Target, signal peptidase I from Actinoplanes: MSWSASTAPPVDSRGRRVPAVLRECWAAIFRRRWVAVVDGRSMEPTLSEGDRLLIRRCAPAGVRRGDIVVAREPLSTLPGRLVVKRAVAVPGDPVPPRLGLAGDVVPEGALVVLGDNPDQSRDSRDFGYLPASHLLGVAVRTLIT

Starting binder, an 84-residue miniprotein: SPELQAEIDAILAEFADQFKKKGYTSVEVKEVVLKSGKTFYVFTLDGKKPEVVNLVLNEENGNVDFNPVSPEDQEEALRIAAAQ

The two are predicted to dock like this:
């Protein structure tokens, strides 16, 4: 994460209230953002392997239907594996048909996630509900390389 | 572009929220466009001395960069903001 030069010089906090406050607020906003690199083809054609995504950390309640999310892969035998998928249903939404999921409505603490490329995606078709505790964040946009 | 402007507007709203969390009770942000076409933002906190910033989205890392503001651009930005 790089920082461009501020419009204010380095100063004693007692003498330069607004520039220091701007830097502190900037740090608070952007410590919640990070870059993920897409690995695999599960989100084709929306995302391609090697695409760089700007991710914003958020609580599960901040996920909206249709968001692209990054989460820890459920039921993985490899620790720390992440997935990038589309949240197609959030708590309170009807459970999408043909997924073999119990219940009619997505429960609190769960998401239904699917890859945009069904032939290349391990997602809720395979592991069922994504526990909201696995959520890391939502994609803001792709970055230019 | 409208998409980048929407992202900047959301970031400005996050700034305003962070200022309120730090105890400021009045946060005013004005967008000003200089004669050169450059866009600057003028933050006024609790009615005090306004601060002029050049916020630019860094397309490579997704950050907002604070570019330098010349004294001439600062003066022009403050004049435009005062007229709004």
């Amino acid at each position: 994460m790089s920082w461009s030069a501020s419009t204010a010089p380095p100063v004693d906090s007692r003498g330069r209230r607004v520039p220091a406050v701007l830097r502190e607020c900037w740090a608070a906003i952007f410590r919640r953002r990070w870059v993920a690199v897409v690995d695999g083809r599960s989100m084709e054609p929306t995302l391609s392997e090697g695409d760089r995504l700007l991710i914003r950390r958020c609580a599960p309640a901040g996920v909206r239907r249709g968001d692209i999310v990054v989460a820890r892969e459920p039921l993985s035998t490899l620790p720390g594996r992440l997935v990038v998928k589309r949240a197609v249903a959030v708590p309170g939404d009807p459970v999408p048909p043909r997924l073999g999921l119990a219940g009619d409505v997505v429960p609190e603490g769960a998401l239904v996630v699917l890859g945009d490329n069904p032939d290349q995606s391990r997602d809720s078709r395979d592991f069922g509900y994504l526990p909201a505790s696995h959520l890391l964040g939502v994609a803001v946009r792709t970055l230019i390389t | 572009s409208p998409e980048l402007q929407a992202e900047i507007d959301a970031i400005l709203a996050e700034f305003a929220d962070q200022f309120k969390k730090k105890g400021y009770t009045s946060v005013e942000v004005k967008e000003v466009v200089l004669k050169s076409g450059k866009t600057f933002y003028v933050f006024t906190l609790d009615g005090k001395k306004p601060e002029v910033v050049n916020l630019v989205l860094n397309e490579e890392n997704g950050n907002v960069d604070f570019n330098p503001v010349s004294p001439e651009d600062q003066e022009e930005a403050l004049r435009i903001a005062a007229a709004q």

The site centres on a target helix that presents Val21, Leu22, Cys25, Trp26 and Ile29. Charged target residues border this hydrophobic face, including Glu24, Arg33 and Arg141. The binder lays its first helix along it, with further contacts from its strands and loops. Every structure and binding outcome here is a prediction from a modelled complex, not a measurement. Each step applies two binder mutations to the best design so far and is compared with that design.

## Step 1

The first pair is p.Phe15Leu + p.Phe19Ala, both in the first helix. Phe15 rests on target Cys25, Trp26 and Ile29, and Phe19 on target Val21, Leu22 and Cys25. The variant scores level with the start, which is retained. Leu15 keeps all three partners, while Ala19 only grazes Cys25, so neither ring appears essential.

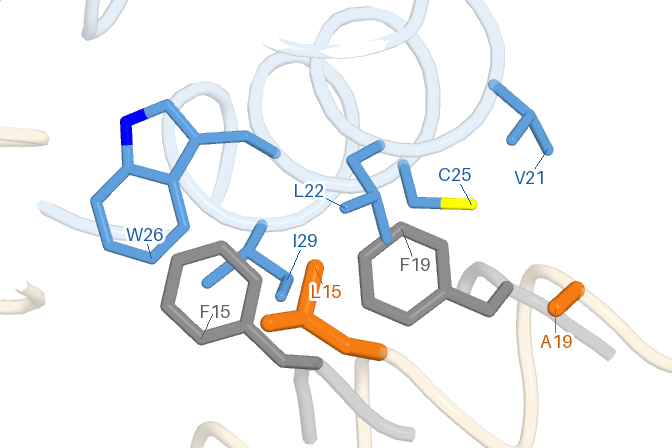
The p.Phe15Leu + p.Phe19Ala mutations near target Val21, Leu22, Cys25, Trp26 and Ile29, with old side chains gray, new ones orange and target residues blue. Only one of the repeated predictions is pictured each time, with dashes for its possible hydrogen bonds; the text goes by what most predictions agree on, which may be fewer bonds.

## Step 2

In p.Glu14Gln + p.Phe15Tyr, the ring gains a hydroxyl, and a glutamate that touches target Ile29 and pairs with Arg33 loses its charge. Predicted affinity is lower, and the model cannot place the binder reliably. Either the missing charge or a polar group against the hydrophobic face could be responsible.

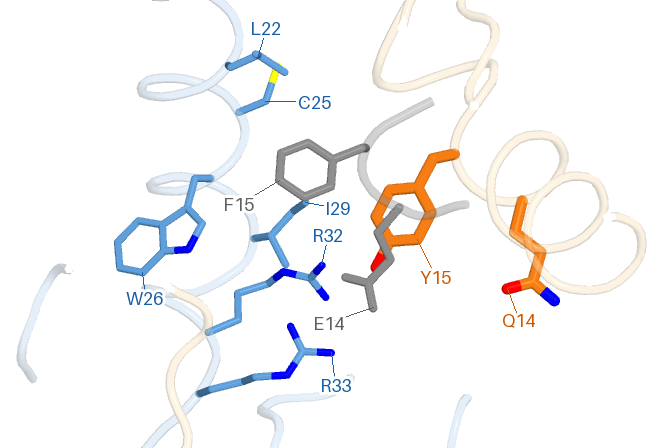
The p.Glu14Gln + p.Phe15Tyr variant laid onto the earlier pose, near target Trp26, Ile29 and Arg33.

## Step 3

Next, p.Phe15Val + p.Gln18Ser shortens two residues that both touch target Cys25 and Ile29. Predicted affinity is about unchanged, and the start stays. The binder sits differently, with Val15 against target Glu24 and Cys25, and Ser18 hydrogen-bonded to Glu24. These contacts may offset the lost packing.

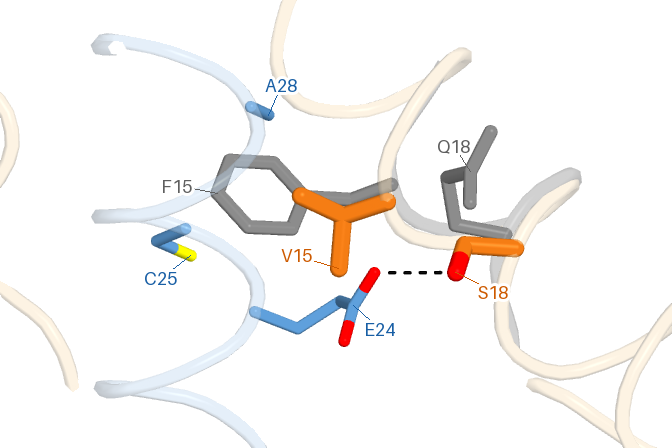
The p.Phe15Val + p.Gln18Ser mutations near target Glu24, Cys25 and Ala28, with the old binder laid onto the new pose.

## Step 4

The pair p.Leu4Ile + p.Phe66Met changes a helix residue with no stable target contact and a strand residue lying on target Trp26. It scores above the start and becomes the best design so far. Ile4 remains out of contact, but Met66 reaches target Val18 and Leu22 as well as Trp26. Flexible methionine may fit this surface better than a rigid ring, though its effect is not isolated. The gain comes despite losing the salt bridge from binder Lys22 to target Glu24.

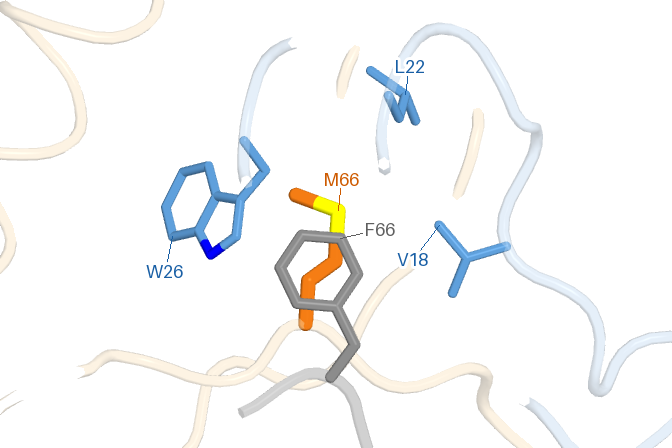
The p.Phe66Met mutation near target Val18, Leu22 and Trp26, with the old binder laid onto the new pose.

## Step 5

With p.Ala10Asp + p.Lys22Tyr, the first helix changes at Ala10, which has no persistent contact, and at Lys22, which leans on target Cys25. The result scores below the best design so far, and its placement is uncertain. Tyrosine may be too bulky here, but this step alone cannot separate the two mutations.

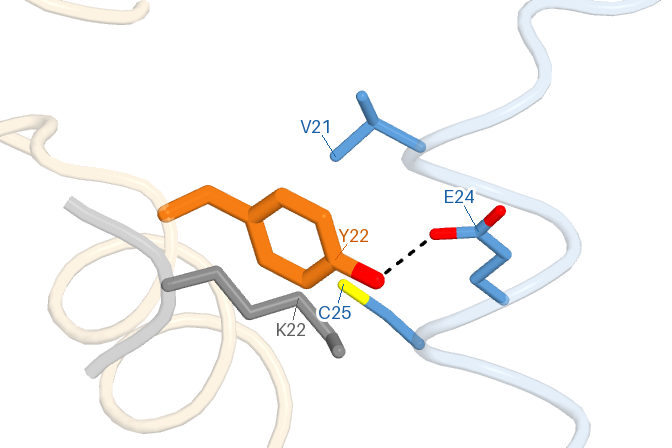
The p.Lys22Tyr mutation near target Val21, Glu24 and Cys25.

## Step 6

Aspartate returns in p.Ala10Asp + p.Asn58Ser, where neither original residue holds a steady target contact. Predicted affinity is much higher, and both mutations are carried forward. Strand residue Ser58 stays out of contact, while Asp10 brushes target Arg33 and Arg56, plausibly helped by charge attraction. The binder shifts, bringing Ile4 onto target Arg141 and Glu7 onto target Val140. Tyr22 now looks the likelier cause of the previous loss.

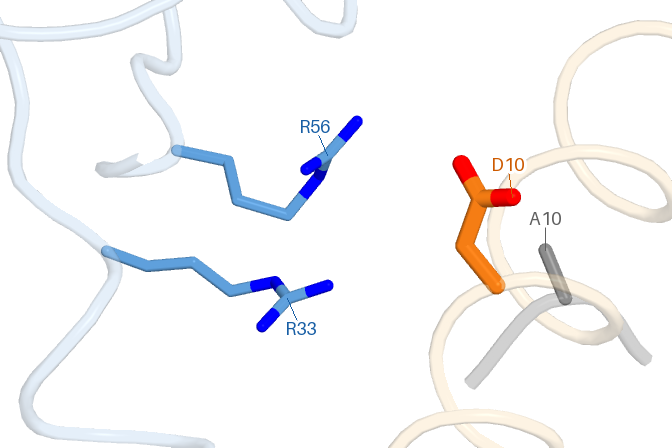
The p.Ala10Asp mutation near target Arg33 and Arg56.

## Step 7

Two helix glutamates change in p.Glu7Ile + p.Glu14Asp. Glu7 touches target Val140 and pairs with Arg141, while Glu14 lies on target Ile29 and pairs with Arg32 and Arg33. The variant scores far below the best design so far. In a shifted pose, Ile7 meets target Arg33 and Leu54, and Asp14 keeps only the Arg33 bridge. Losing charge at one position and reach at the other probably outweighs the new salt bridges formed elsewhere.

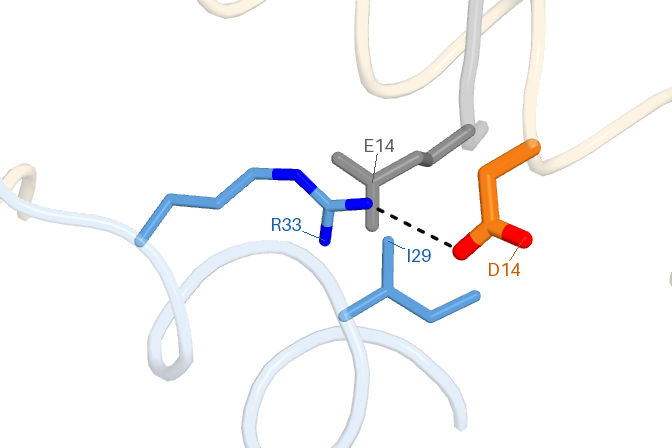
The p.Glu14Asp mutation near target Ile29 and Arg33, with the old binder laid onto the new pose.

## Step 8

Two amides are trimmed by p.Gln18Ala + p.Asn63Ala. Gln18 contacts target Cys25 and Ala28, and the strand residue Asn63 skims target Arg141 and Leu143. Predicted affinity is higher, making this the best design so far. Ala18 retains Cys25, and Ala63 settles against target Leu54. Small methyl groups may allow a close fit without burying polar atoms, though the credit cannot be divided.

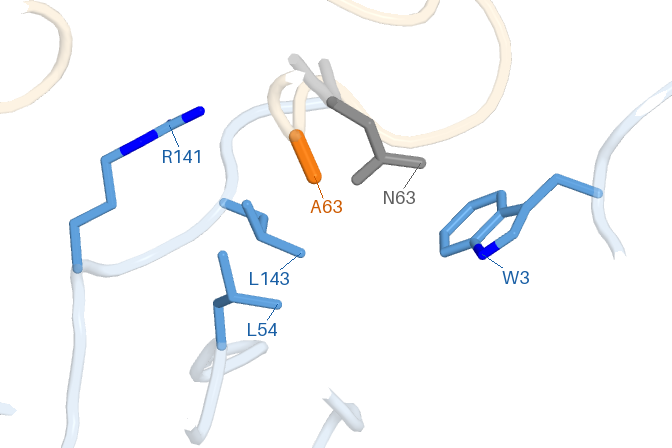
The p.Asn63Ala mutation near target Leu54, Arg141 and Leu143.

## Step 9

The pair p.Lys22Asp + p.Glu72Lys reverses two charges. Lys22 now lies along target Val21, Glu24 and Cys25 and again pairs with Glu24; Glu72, in the second helix, has no lasting contact. This design scores below its parent. The pose shifts, Asp22 touches only Val21, and Lys72 finds no partner. A short acid probably packs less well than lysine and is repelled by Glu24.

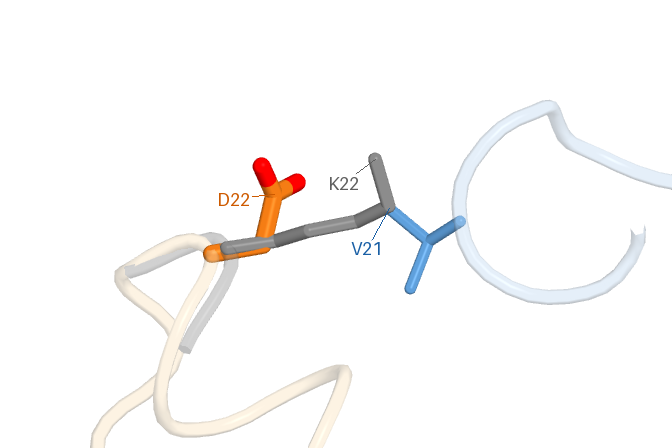
The p.Lys22Asp mutation near target Val21, with the old binder laid onto the new pose.

## Step 10

In p.Asn61Asp + p.Ala63Val, the loop residue Asn61 starts with a glancing contact to target Leu143, and Ala63 sits on target Leu54. Predicted affinity is much lower. Val63 loses Leu54 and merely brushes target Trp3, while Asp61 makes only faint contacts. Branched valine may not fit where alanine does, although the added charge could also contribute.

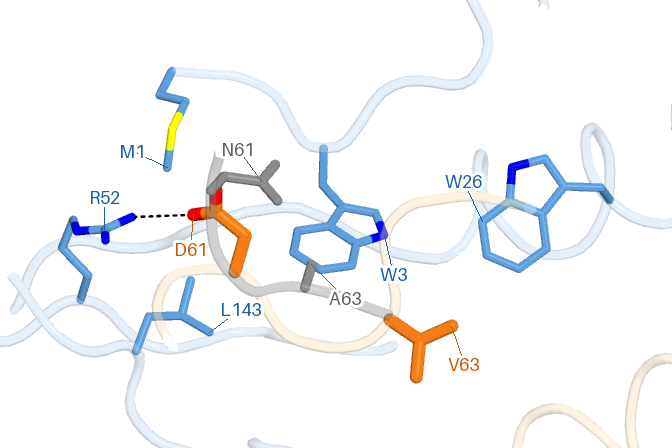
The p.Asn61Asp + p.Ala63Val mutations near target Trp3, Arg52 and Leu143, with the old binder laid onto the new pose.

## Step 11

Aromatic rings enter the first helix with p.Ile11Phe + p.Glu14Trp. Ile11 lies against target Trp26 and Ile29, and Glu14 bridges target Arg32 and Arg33. The variant scores far below the best design so far, with no dependable binding geometry. The rings may crowd the interface, and tryptophan cannot form those salt bridges.

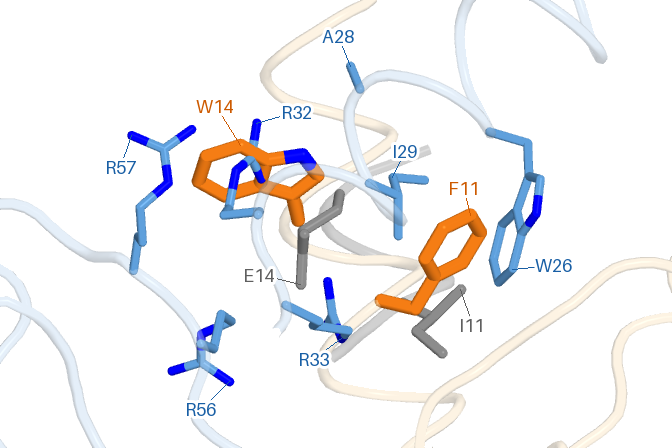
The p.Ile11Phe + p.Glu14Trp variant laid onto the earlier pose, near target Trp26, Ile29, Arg32 and Arg33.

## Step 12

The pair p.Ile4Trp + p.Val52Ile enlarges Ile4, which rests on target Arg141, and the strand residue Val52, at the fringe of target Leu22. Predicted affinity is far lower. Trp4 holds no stable contact, and Ile52 remains marginal. Lost packing on Arg141 may contribute, but the contacts hardly explain so large a drop.

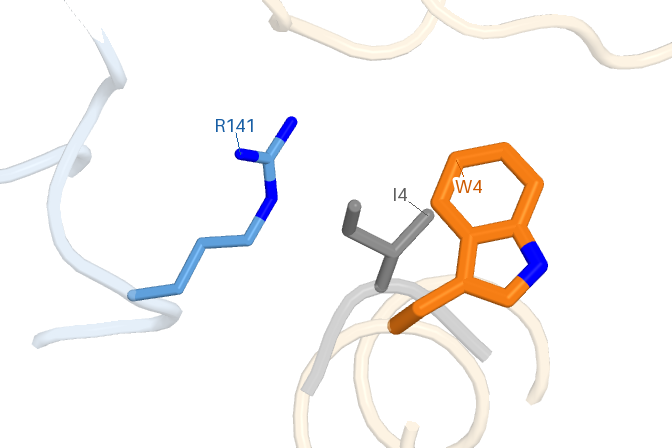
The p.Ile4Trp mutation near target Arg141.

## Step 13

With p.Glu14Pro + p.Glu51Leu, the binder gives up its glutamate facing target Arg32 and Arg33, and a strand glutamate touching target Val21 and Leu22. It scores far below its parent, and the model settles on no clear arrangement. Proline removes the charge and tends to break helices, which could mask any effect of Leu51.

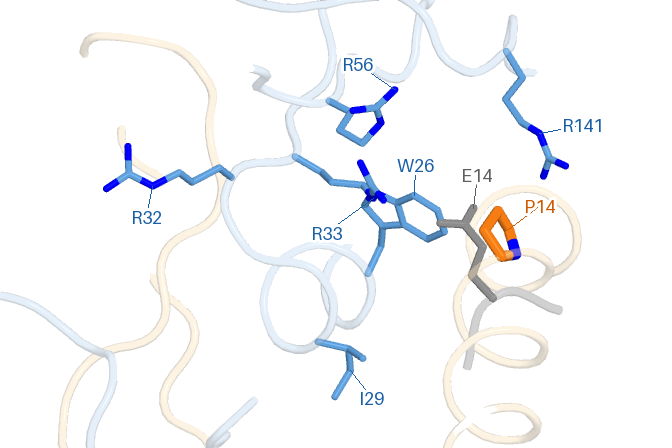
The p.Glu14Pro mutation near target Ile29, Arg32 and Arg33.

## Step 14

Positive charge arrives with p.Ala18Arg + p.Glu60Lys. Ala18 touches target Cys25, while Glu60 lies in a loop without a steady partner. Predicted affinity is lower. Arg18 contacts target Cys25 and Ala28 but gains no salt bridge, and Lys60 stays unengaged. Added positive charge probably suits this arginine-rich site poorly.

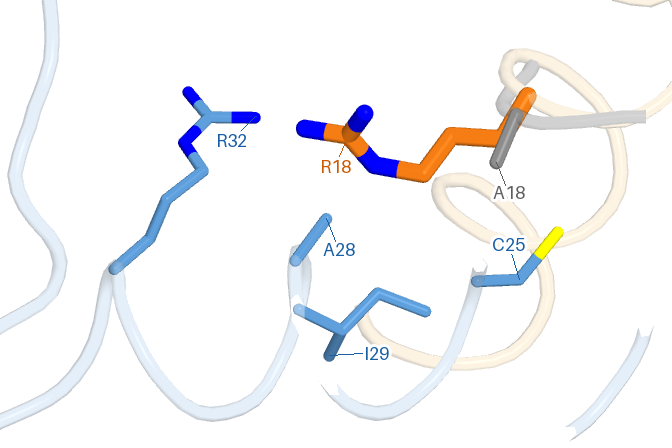
The p.Ala18Arg mutation near target Cys25, Ala28 and Arg32.

## Step 15

In p.Lys22His + p.Val69Ala, the lysine paired with target Glu24 changes alongside a loop valine lacking any regular target contact. The design scores far below the best design so far and cannot be positioned with confidence. Histidine is shorter and mostly neutral, so it may replace neither lysine's packing nor its charge. Ala69 could also affect the binder's fold.

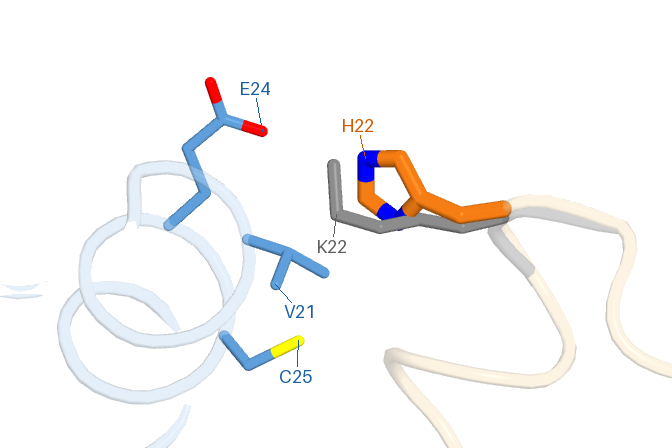
The p.Lys22His variant laid onto the earlier pose, near target Val21, Glu24 and Cys25.

## Step 16

The mutations p.Glu7Arg + p.Ile11Leu replace the partner of target Val140 and Arg141, and the isoleucine on target Trp26 and Ile29. Predicted affinity is much lower, and the binding mode is unresolved. Arg7 would turn attraction to Arg141 into repulsion, a likelier cause than the subtler change to leucine.

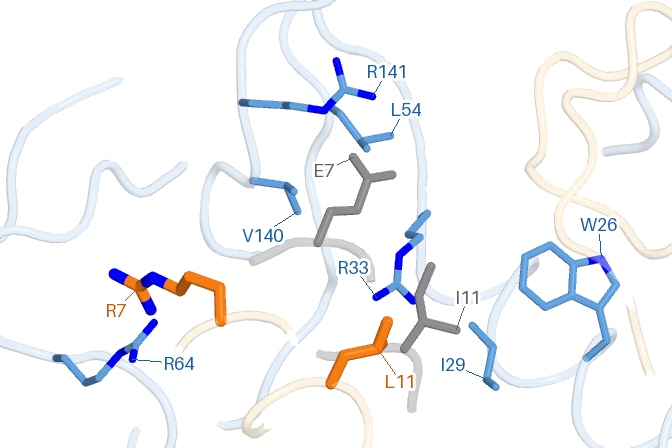
The p.Glu7Arg + p.Ile11Leu variant laid onto the earlier pose, near target Trp26, Ile29, Val140 and Arg141.

## Step 17

For p.Val52Tyr + p.Pro71Gln, the starting contacts are Val52 grazing target Leu22 and Pro71, in the second helix, against target Arg16. The variant scores far below its parent. Tyr52 remains peripheral, while Gln71 hydrogen-bonds to target Arg14. The binder shifts, and this bond apparently cannot repay the packing its first helix loses on target Trp26 and Arg141.

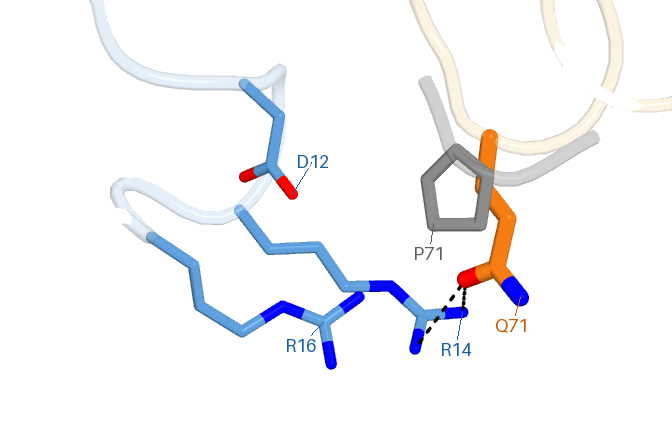
The p.Pro71Gln mutation near target Asp12, Arg14 and Arg16.

## Step 18

The pair p.Val52Ile + p.Val69Trp enlarges two valines, the first just reaching target Leu22 and the second without a settled contact. Predicted affinity is far lower, with no trustworthy placement. Every enlargement of Val52 accompanies a large loss, hinting at tight packing within the binder, but none is tested alone.

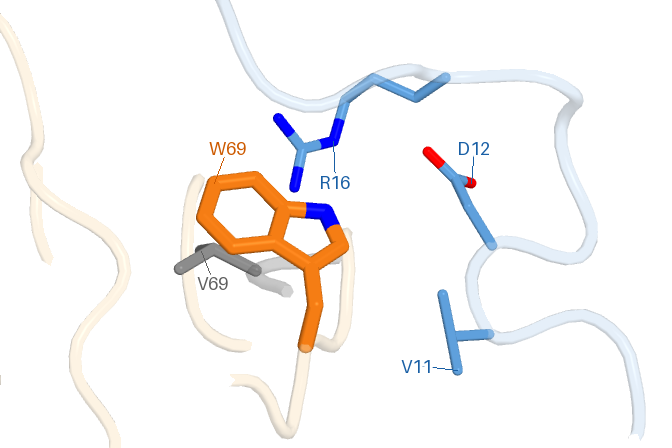
The p.Val69Trp variant laid onto the earlier pose, near target Val11, Asp12 and Arg16.

## Step 19

In p.Met66Val + p.Pro68Ile, Met66 starts on target Trp26, and the loop residue Pro68 lightly touches target Arg16 and Val18. The result scores far below the best design so far. Val66 keeps Trp26, but Ile68 loses contact, and binder Ile11 comes off Trp26. A shorter side chain or a looser loop may disturb the surrounding fit.

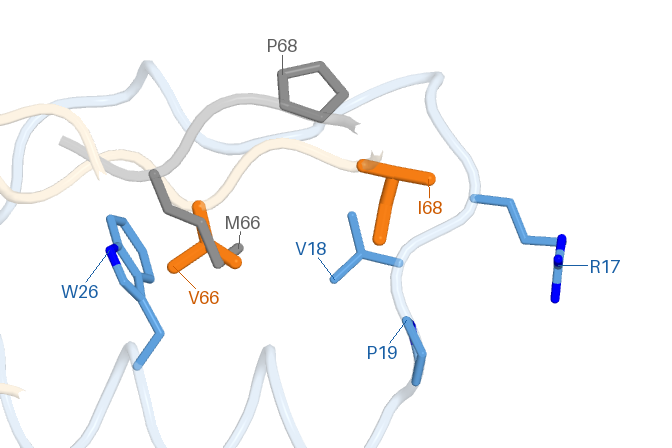
The p.Met66Val + p.Pro68Ile mutations near target Val18, Pro19 and Trp26, with the old binder laid onto the new pose.

## What the target wants

The best design overall comes from step 8 and carries p.Leu4Ile + p.Ala10Asp + p.Gln18Ala + p.Asn58Ser + p.Asn63Ala + p.Phe66Met. Its predicted affinity is far higher than that of the start, and its interface is modelled with confidence.

Final binder: SPEIQAEIDDILAEFADAFKKKGYTSVEVKEVVLKSGKTFYVFTLDGKKPEVVNLVLSEENGAVDMNPVSPEDQEEALRIAAAQ

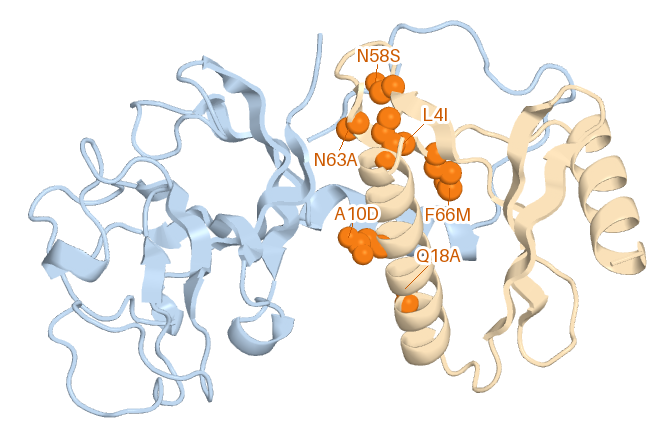
The whole final complex, with the target pale blue, the binder pale orange and side chains that differ from the start as orange spheres.

The predictions favor hydrophobic cover for the target helix from Val21 to Ile29, supplied by binder Ile11, Phe15, Phe19 and Met66, with Val53 on target Leu22. Smaller side chains are tolerated at positions 15 and 19. Alanine appears to suit binder positions 18 and 63, against target Cys25 and Leu54.

Around this core, they favor complementary charges. Binder Glu7 pairs with target Arg141, Asp10 with target Arg56, and Glu14 with target Arg32 and Arg33. Binder Lys22 offers both a long side chain for packing and a charge for target Glu24. Every variant replacing Glu7, Glu14 or Lys22 scores below its parent.

Because mutations come in pairs, these preferences remain inferences. The predictions argue against positive charge facing the target's arginines, proline in the middle of the first helix, and extra bulk at binder positions 4, 11, 18, 52 and 63.